# Fitting a minibinder to a helical site on a TTC21A/21B ARM repeat protein

This site mixes leucine, isoleucine and valine side chains with polar and charged neighbors. The chemical problem for a binder is to shield nonpolar surface from water without stranding a charge or hydrogen-bonding group that has no partner.

The target is the tetratricopeptide repeat protein 21A/21B N-terminal ARM repeat domain-containing protein from Psoroptidia, possibly just one domain of it, and the binder has 77 residues. All structures here are computer models, and the binding outcomes are predicted from them rather than measured.

Target sequence: MKYTIVDCSYKMDNINEKIAKSSIHYYCLKGLYRTMESLSVEAQRMFPSNQIYSFYFGLSMAFQDRFQEAIRELDRCTNDRDLVLGSILALIYSHQKCQTIGLF

Starting binder: PKLTKAEEREEAKEEAKQLKKNGKILEKNMAAQKEAKAKRGNPTKAERARDRKIDRLFERAKRVHDRQERELAERMA

The predicted pose of the binder on its target:
Amino acid sequence: MKYTIVDCSYKMDNINEKIAKSSIHYYCLKGLYRTMESLSVEAQRMFPSNQIYSFYFGLSMAFQDRFQEAIRELDRCTNDRDLVLGSILALIYSHQKCQTIGLF
Amino acid sequence: PKLTKAEEREEAKEEAKQLKKNGKILEKNMAAQKEAKAKRGNPTKAERARDRKIDRLFERAKRVHDRQERELAERMA
């Protein structure tokens, strides 16, 4: 499920963003979610008009079991045409996994 | 720069491939949730509330996906 969520939202824009997205995706596949998070925050600063980095940031938190933080960030991504499905799937993942922990 | 008609059509074909892939992902996840609910048996009140929230998210995802398919079909017509 984690890899299919990332794949739903992957889209190439330009060469600098291509490098950023590939790096974030690589660390996601390796399970290095703190590094994925740091790269996503940095990419948000470098490319503030592209919401995909907010999506990657939220996703990285979901994969670190920080579900409340992830839900807040991912809810902001559901209005983007290219990100809405991936964001909803990530929200579903977060809610499903949270049932083993209890309350938000 | 402005895309040619050939470039616009190729972009639409790539978008159609992604939408088809997204539809398969959505169907797979909806089926998995349905099976998980059936296997769980008698859910607690908290589980029912979480299931309702998840079900609403799936319904929203399906509406979004179906709308995107309709909009693409109109662009390619």

Each variant is made from the best design so far and compared with it. Residues belong to the binder unless marked as the target's.

## E15D and A61M

E15, on the binder's first helix, forms a salt bridge with target R81. A61, on the second, rests against target I88. Benchmarked against the starting design, the E15D/A61M variant ranks far lower for predicted binding. The model cannot place it reliably. Methionine may be too bulky for alanine's space, though the shorter acid could also contribute.

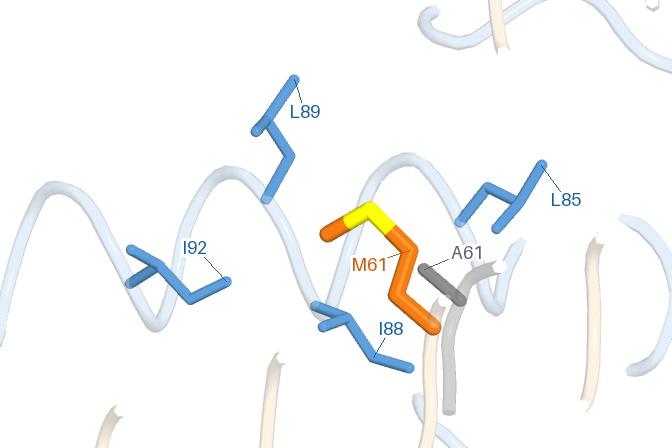
A61M near target L85, I88, L89 and I92, with the old side chain gray, the new one orange and target residues blue. Only one of the repeated predictions is pictured each time, with dashes for its possible hydrogen bonds; the text follows the consensus of the predictions, so the two can differ.

## Q33R and L57S

Q33 on the first helix hydrogen-bonds to target Q96, while L57 on the second lies against target I88, L91 and I92. Swap in Q33R and L57S and the design ends up a weaker predicted binder. R33 only grazes target Q96, and S57 keeps just target I92. Q18 gains hydrogen bonds to the target backbone at D7 and S9, but I54 loses target H95 and R60 loses target T78. A small, polar serine probably covers the nonpolar patch poorly.

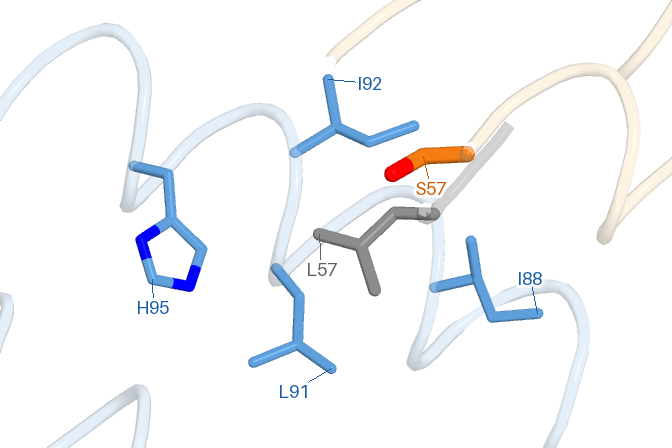
L57S with target I88, L91, I92 and H95.

## E15Q and K21A

E15Q neutralizes the acid paired with target R81, and K21A trims a first-helix lysine that has no lasting target contact. Together they render the binder less potent in the prediction. Neither new residue holds on to the target. The lost salt bridge is one possible cause, but K21A is not tested separately.

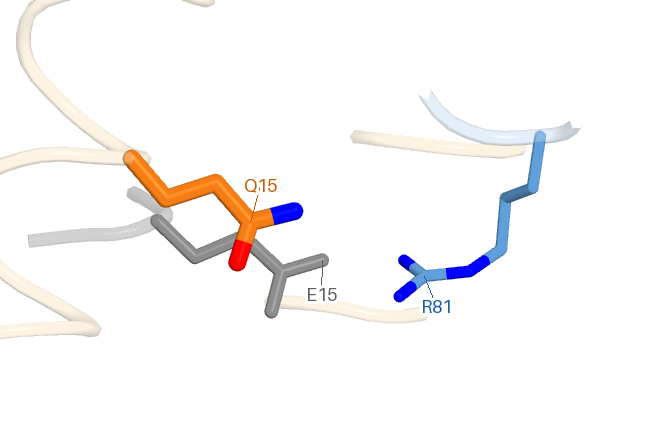
E15Q with target R81.

## L57I and R60T

L57 covers target I88, L91 and I92. One turn along, R60 hydrogen-bonds to target T78 and leans on target I88. Against the best design so far, the L57I/R60T variant ranks much lower for predicted binding, with no dependable placement. Both replacements branch at the beta carbon, which may spoil the fit or strain the helix.

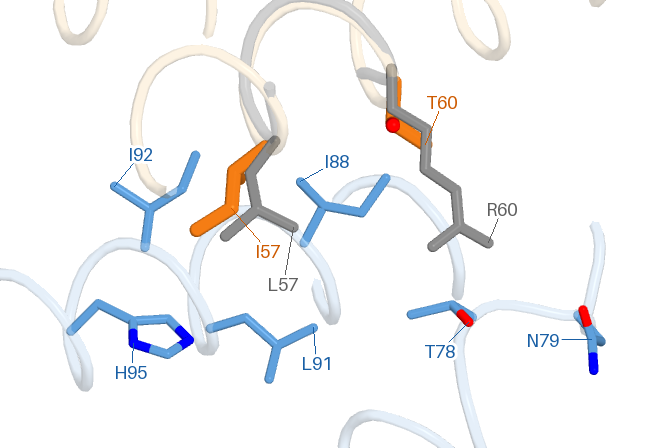
L57I and R60T, laid onto the earlier design's pose, near target T78, I88, L91, I92 and H95.

## E15F and Q33L

These mutations put hydrophobes in place of the polar partners of target R81 and Q96. With E15F and Q33L swapped in, the design is predicted to bind about as well as the best design so far. F15 makes no persistent contact, and L33 just brushes target Q96. L26 gains target L89 and H65 gains target L85, while R60 lies less closely against target T78. Neither original polar interaction looks indispensable, although the new nonpolar contacts may be compensating.

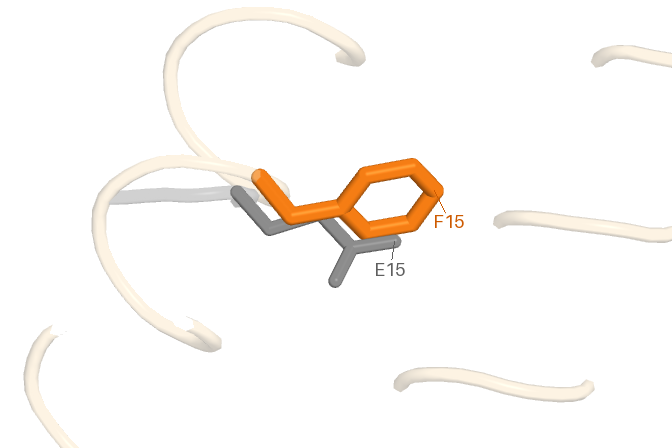
E15F, with the old binder laid onto the new pose and no target residue near enough to draw.

## L57G and Q68L

L57G removes the side chain covering target I88, L91 and I92. Q68L replaces a second-helix amide that hydrogen-bonds to the backbone of target R81. The pair renders the binder far less potent in the model, which finds no convincing arrangement. Glycine leaves a gap and loosens helices, and leucine's side chain cannot hydrogen-bond, so either could be responsible.

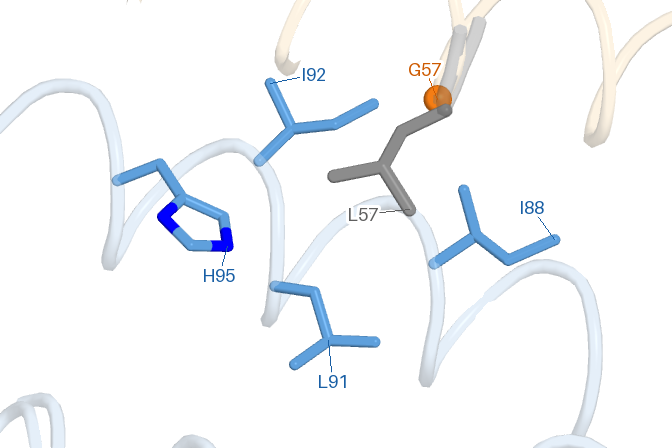
L57G with target I88, L91, I92 and H95.

## E15L and R75H

E15 pairs with target R81, while R75, late in the second helix, puts a like charge near that same arginine. Benchmarked against the best design so far, E15L/R75H ranks lower for predicted binding. Neither new side chain stays in touch with the target. Any relief from repulsion apparently falls short, though losing the salt bridge is an incomplete explanation, since the E15F variant tolerates that.

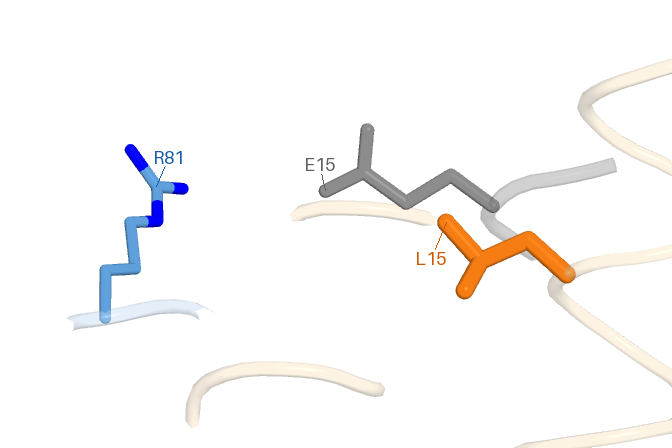
E15L with target R81.

## L57V and F58N

L57 sits on target I88, L91 and I92, and its neighbor F58 also meets target I92. Swap in L57V and F58N and the expected result is a much weaker binder. Its position on the target is unresolved. Shortening one hydrophobe and making the next polar probably leaves too little nonpolar surface to match the target's.

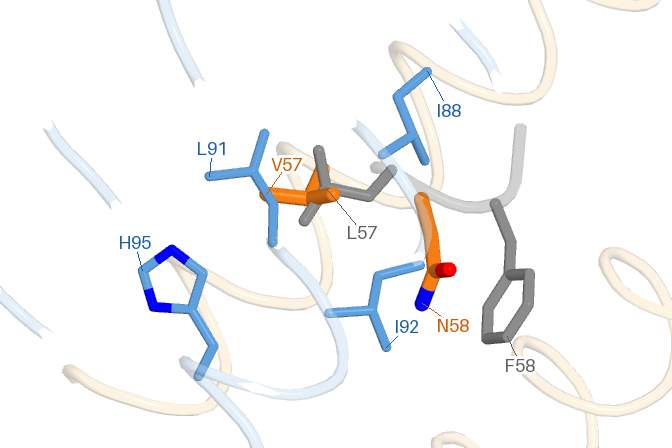
L57V and F58N with target I88, L91, I92 and H95.

## A61K and R75K

A61 lies against target I88, and R75 sits near the positive charge of target R81. A61K and R75K sharply reduce the binder's predicted potency, and no trustworthy complex emerges. R75K preserves the charge, so I suspect A61K more: like methionine, lysine brings a long chain into what may be a tight space.

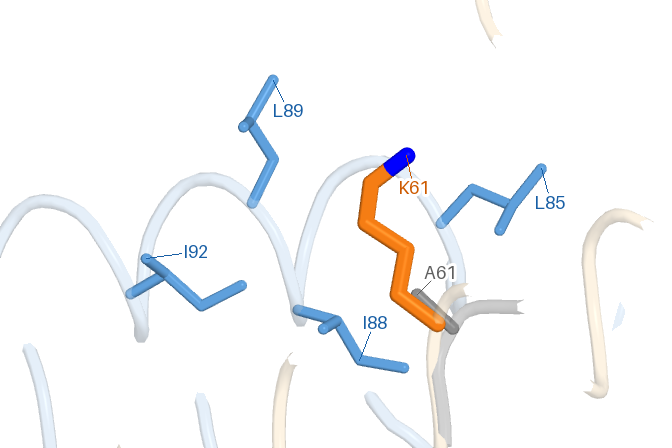
A61K with target L85, I88, L89 and I92.

## N22Q and R50K

N22 on the first helix touches target L85, and R50 on the second lies along target H95 and Q99. Compared with the best design so far, the N22Q/R50K variant ranks higher for predicted binding. Q22 keeps target L85 and also reaches target C8, hydrogen-bonding to its backbone. K50 trades the arginine's contacts for hydrogen bonds to the target backbone at Q96 and C98. Glutamine's extra reach and lysine's compact charged tip plausibly suit these backbone groups, though the credit cannot be divided. Both mutations are carried forward.

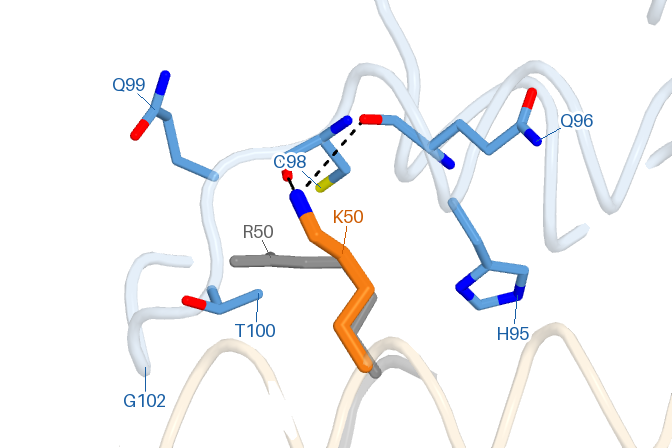
R50K with target H95, Q96, C98 and Q99.

## F58L and E71L

In the updated design, F58 touches target I92, and E71 on the second helix forms a salt bridge with target R81. Put in F58L and E71L and the design ends up a weaker binder in the model. L58 still meets target I92, but L71 has no stable partner. I25 gains target L89, while I54 slips off target H95 and R60 loosens against target T78. The lost charge pair is a reasonable suspect, alongside the reshaped side chain at 58.

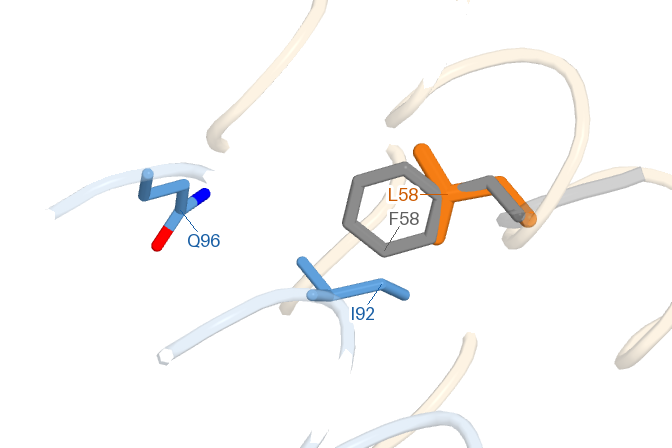
F58L with target I92 and Q96.

## F58L and Q68E

F58L again alters a contact with target I92, now alongside a change to Q68, which hydrogen-bonds to the backbone of target R81. F58L with Q68E renders the binder much less potent by prediction. L58 retains its contact, but E68 hardly reaches target R81. L57 also loses a contact it had with target H95, and R60 loses target T78. Since the previous variant shares F58L, Q68E appears costlier than E71L, perhaps because glutamate cannot donate a hydrogen bond to a backbone carbonyl.

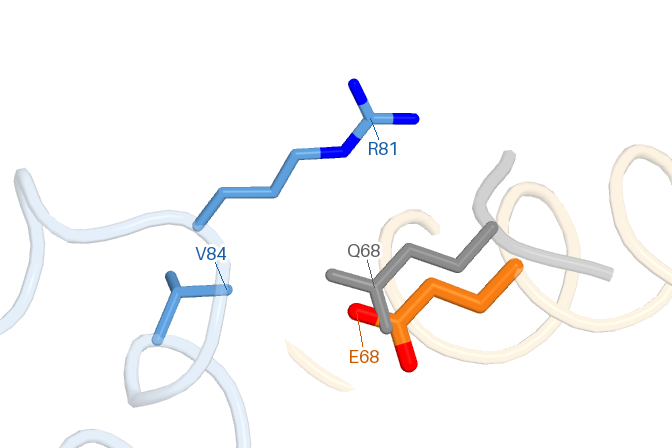
Q68E with target R81 and V84.

## K53R and L57A

K53 on the second helix rests on target H95, and L57 now spans target I88, L91, I92 and H95. Set against the best design so far, K53R/L57A ranks far lower for computed binding, and the model settles on no clear complex. K53R is chemically mild, so shrinking the leucine is the likelier cause.

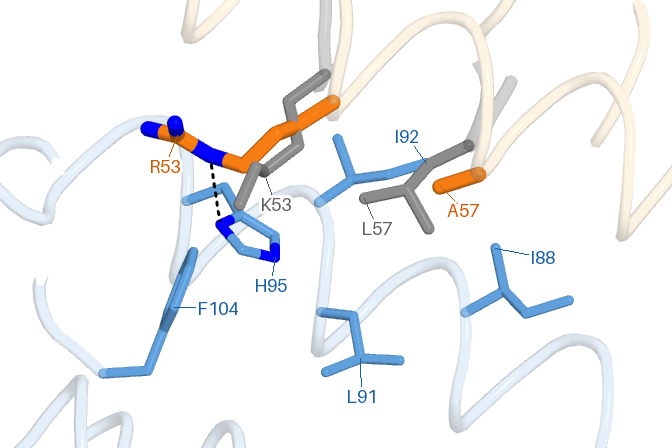
L57A and K53R with target I88, L91, I92, H95 and F104.

## K53Y and A61G

K53 touches target H95, and A61 offers its methyl group to target I88. Swap in K53Y and A61G and predicted binding weakens. Y53 keeps target H95 and adds target F104, but G61 only skims target L85 and I88. L57 loses target I88 and H95, K50 loses its bond to target Q96, and R67 approaches the like charge of target R81. Losing the methyl group and gaining glycine's flexibility may unsettle the helix more than the aromatic contact helps.

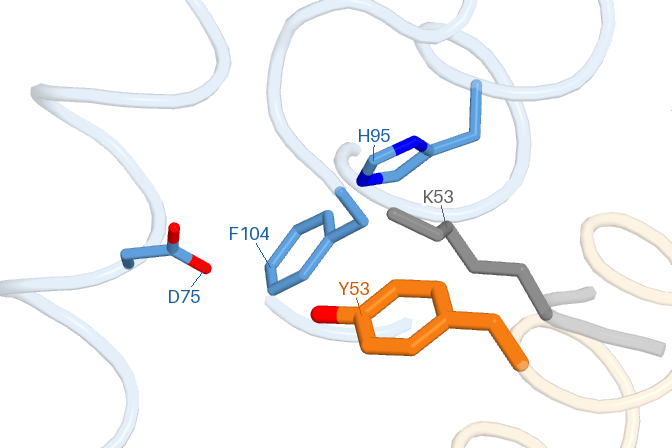
K53Y with target D75, H95 and F104.

## E15T and F58Y

E15T removes an acid paired with target R81, and F58Y adds a hydroxyl to the ring touching target I92. These mutations render the binder far less potent in the prediction. T15 has no regular target contact. Y58 stays on target I92, but I54 and L57 both lose target H95. The hydroxyl may be awkward to accommodate, though the contacts do not fully explain so large a drop.

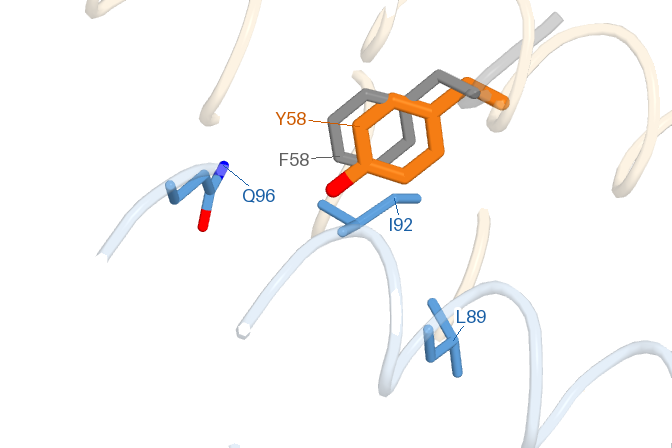
F58Y with target L89, I92 and Q96.

## L57S and V64F

L57 covers target I88, L91, I92 and H95, while V64, two turns along, meets target V84. Benchmarked against the best design so far, L57S/V64F ranks far lower for predicted binding, and its placement is uncertain. The earlier L57S variant still docked, so the phenylalanine may add crowding, but the two variants also differ elsewhere.

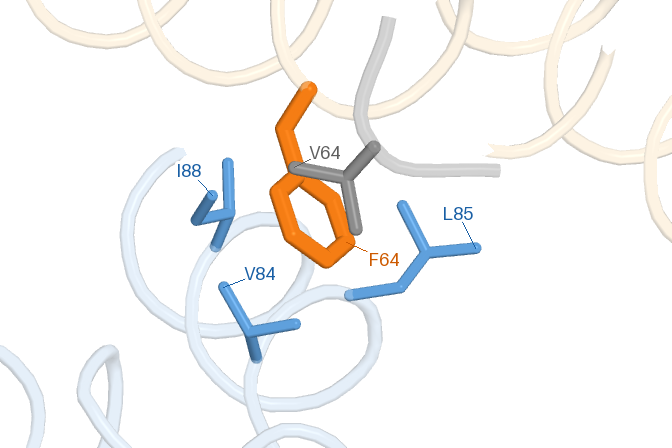
V64F with target V84, L85 and I88.

## F58I and L72V

F58 contacts target I92, whereas L72, late in the second helix, has no consistent target contact. Swap in F58I and L72V and the design ends up a stronger predicted binder. I58 keeps target I92, V72 stays clear of the target, and Q22, I25 and L26 all gain target L89. In exchange, K50 loses its bond to target Q96, L57 loses target H95, and R60's hydrogen bonding to target T78 is reduced.

A compact isoleucine may let the first helix settle closer. The similarly sized leucine appears only in weaker predicted variants, so branching or the accompanying mutations probably matter too. Both mutations are carried forward.

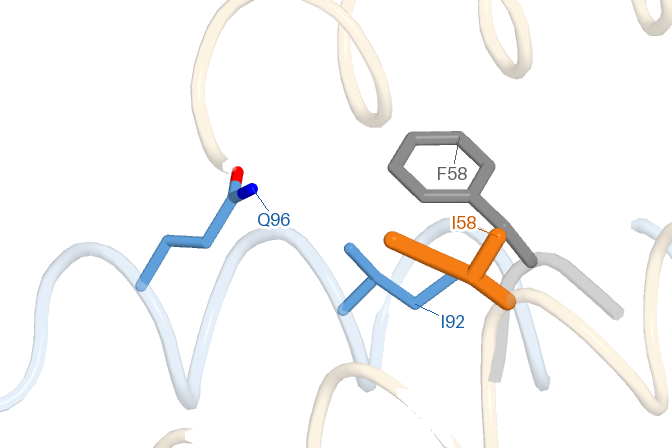
F58I with target I92 and Q96.

## Q18M and Q33I

On the first helix, Q18 and Q33 now only graze target D7 and Q96, respectively. Q18M and Q33I leave the binder's predicted potency about the same. M18 makes no sustained contact, while I33 settles against target Q96. N29 loses a backbone hydrogen bond to target Q96, I58 loses target I92, and V64 loses target L85. Gains and losses may roughly cancel, and the mutations are not kept.

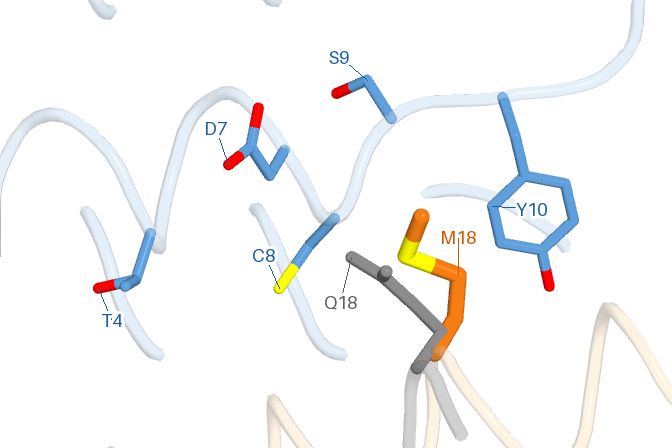
Q18M with target T4, D7, C8, S9 and Y10.

## L57A and R60H

L57 lies on target I88, L91 and I92, while R60 touches target I88 and hydrogen-bonds to the backbone of target T78. Against the best design so far, L57A/R60H ranks much lower for predicted binding. A57 scarcely reaches target I88, and H60 keeps target I88 without the hydrogen bond. K50 also leaves target Q96, and K53 leaves target H95. Both replacements are probably too short to do their predecessors' jobs.

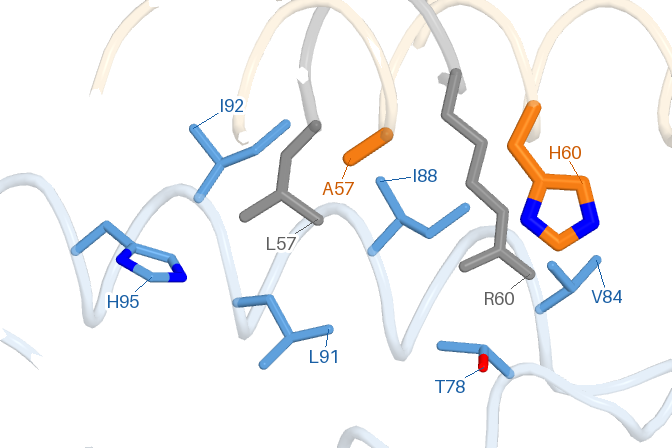
L57A and R60H with target T78, I88, L91, I92 and H95.

## The resulting design

The best design overall carries N22Q, R50K, F58I and L72V. It ranks far above the start for predicted binding, with a confidently modeled interface.

Final binder: PKLTKAEEREEAKEEAKQLKKQGKILEKNMAAQKEAKAKRGNPTKAERAKDRKIDRLIERAKRVHDRQEREVAERMA

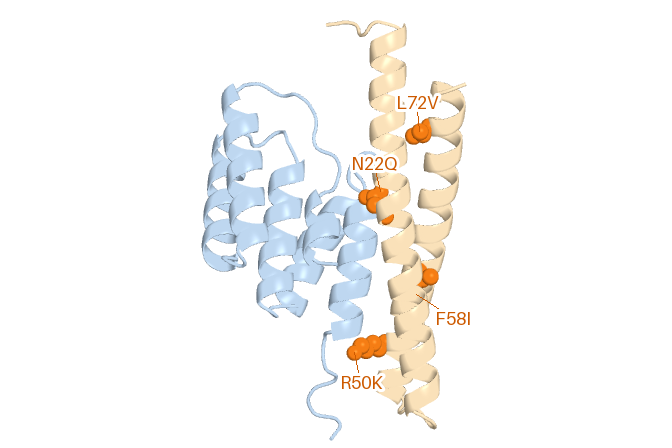
The whole final complex, with the target pale blue, the binder pale orange and side chains that differ from the start as orange spheres.

## What this target wants from a binder

The predictions favor closely fitted nonpolar side chains along target V84, L85, I88, L89, L91 and I92. Leucine at 57 has the most consistent support: every variant replacing it fares worse, although each also carries another mutation. Around it, the models favor a small alanine at 61, isoleucine at 58 and valine at 64, with Q22, I25 and L26 covering target L89 from the first helix.

At the edges, they favor polar side chains with enough reach: K50 for the target backbone near C98, R60 for the backbone of target T78, and Q68 and E71 for the backbone and charge of target R81. Position 33 looks tolerant of aliphatic residues, while the evidence at 15 is mixed.

The predictions argue against shrinking or reshaping L57, putting long side chains or glycine at 61, adding polarity at 58, and giving up the hydrogen-bond donor at 68.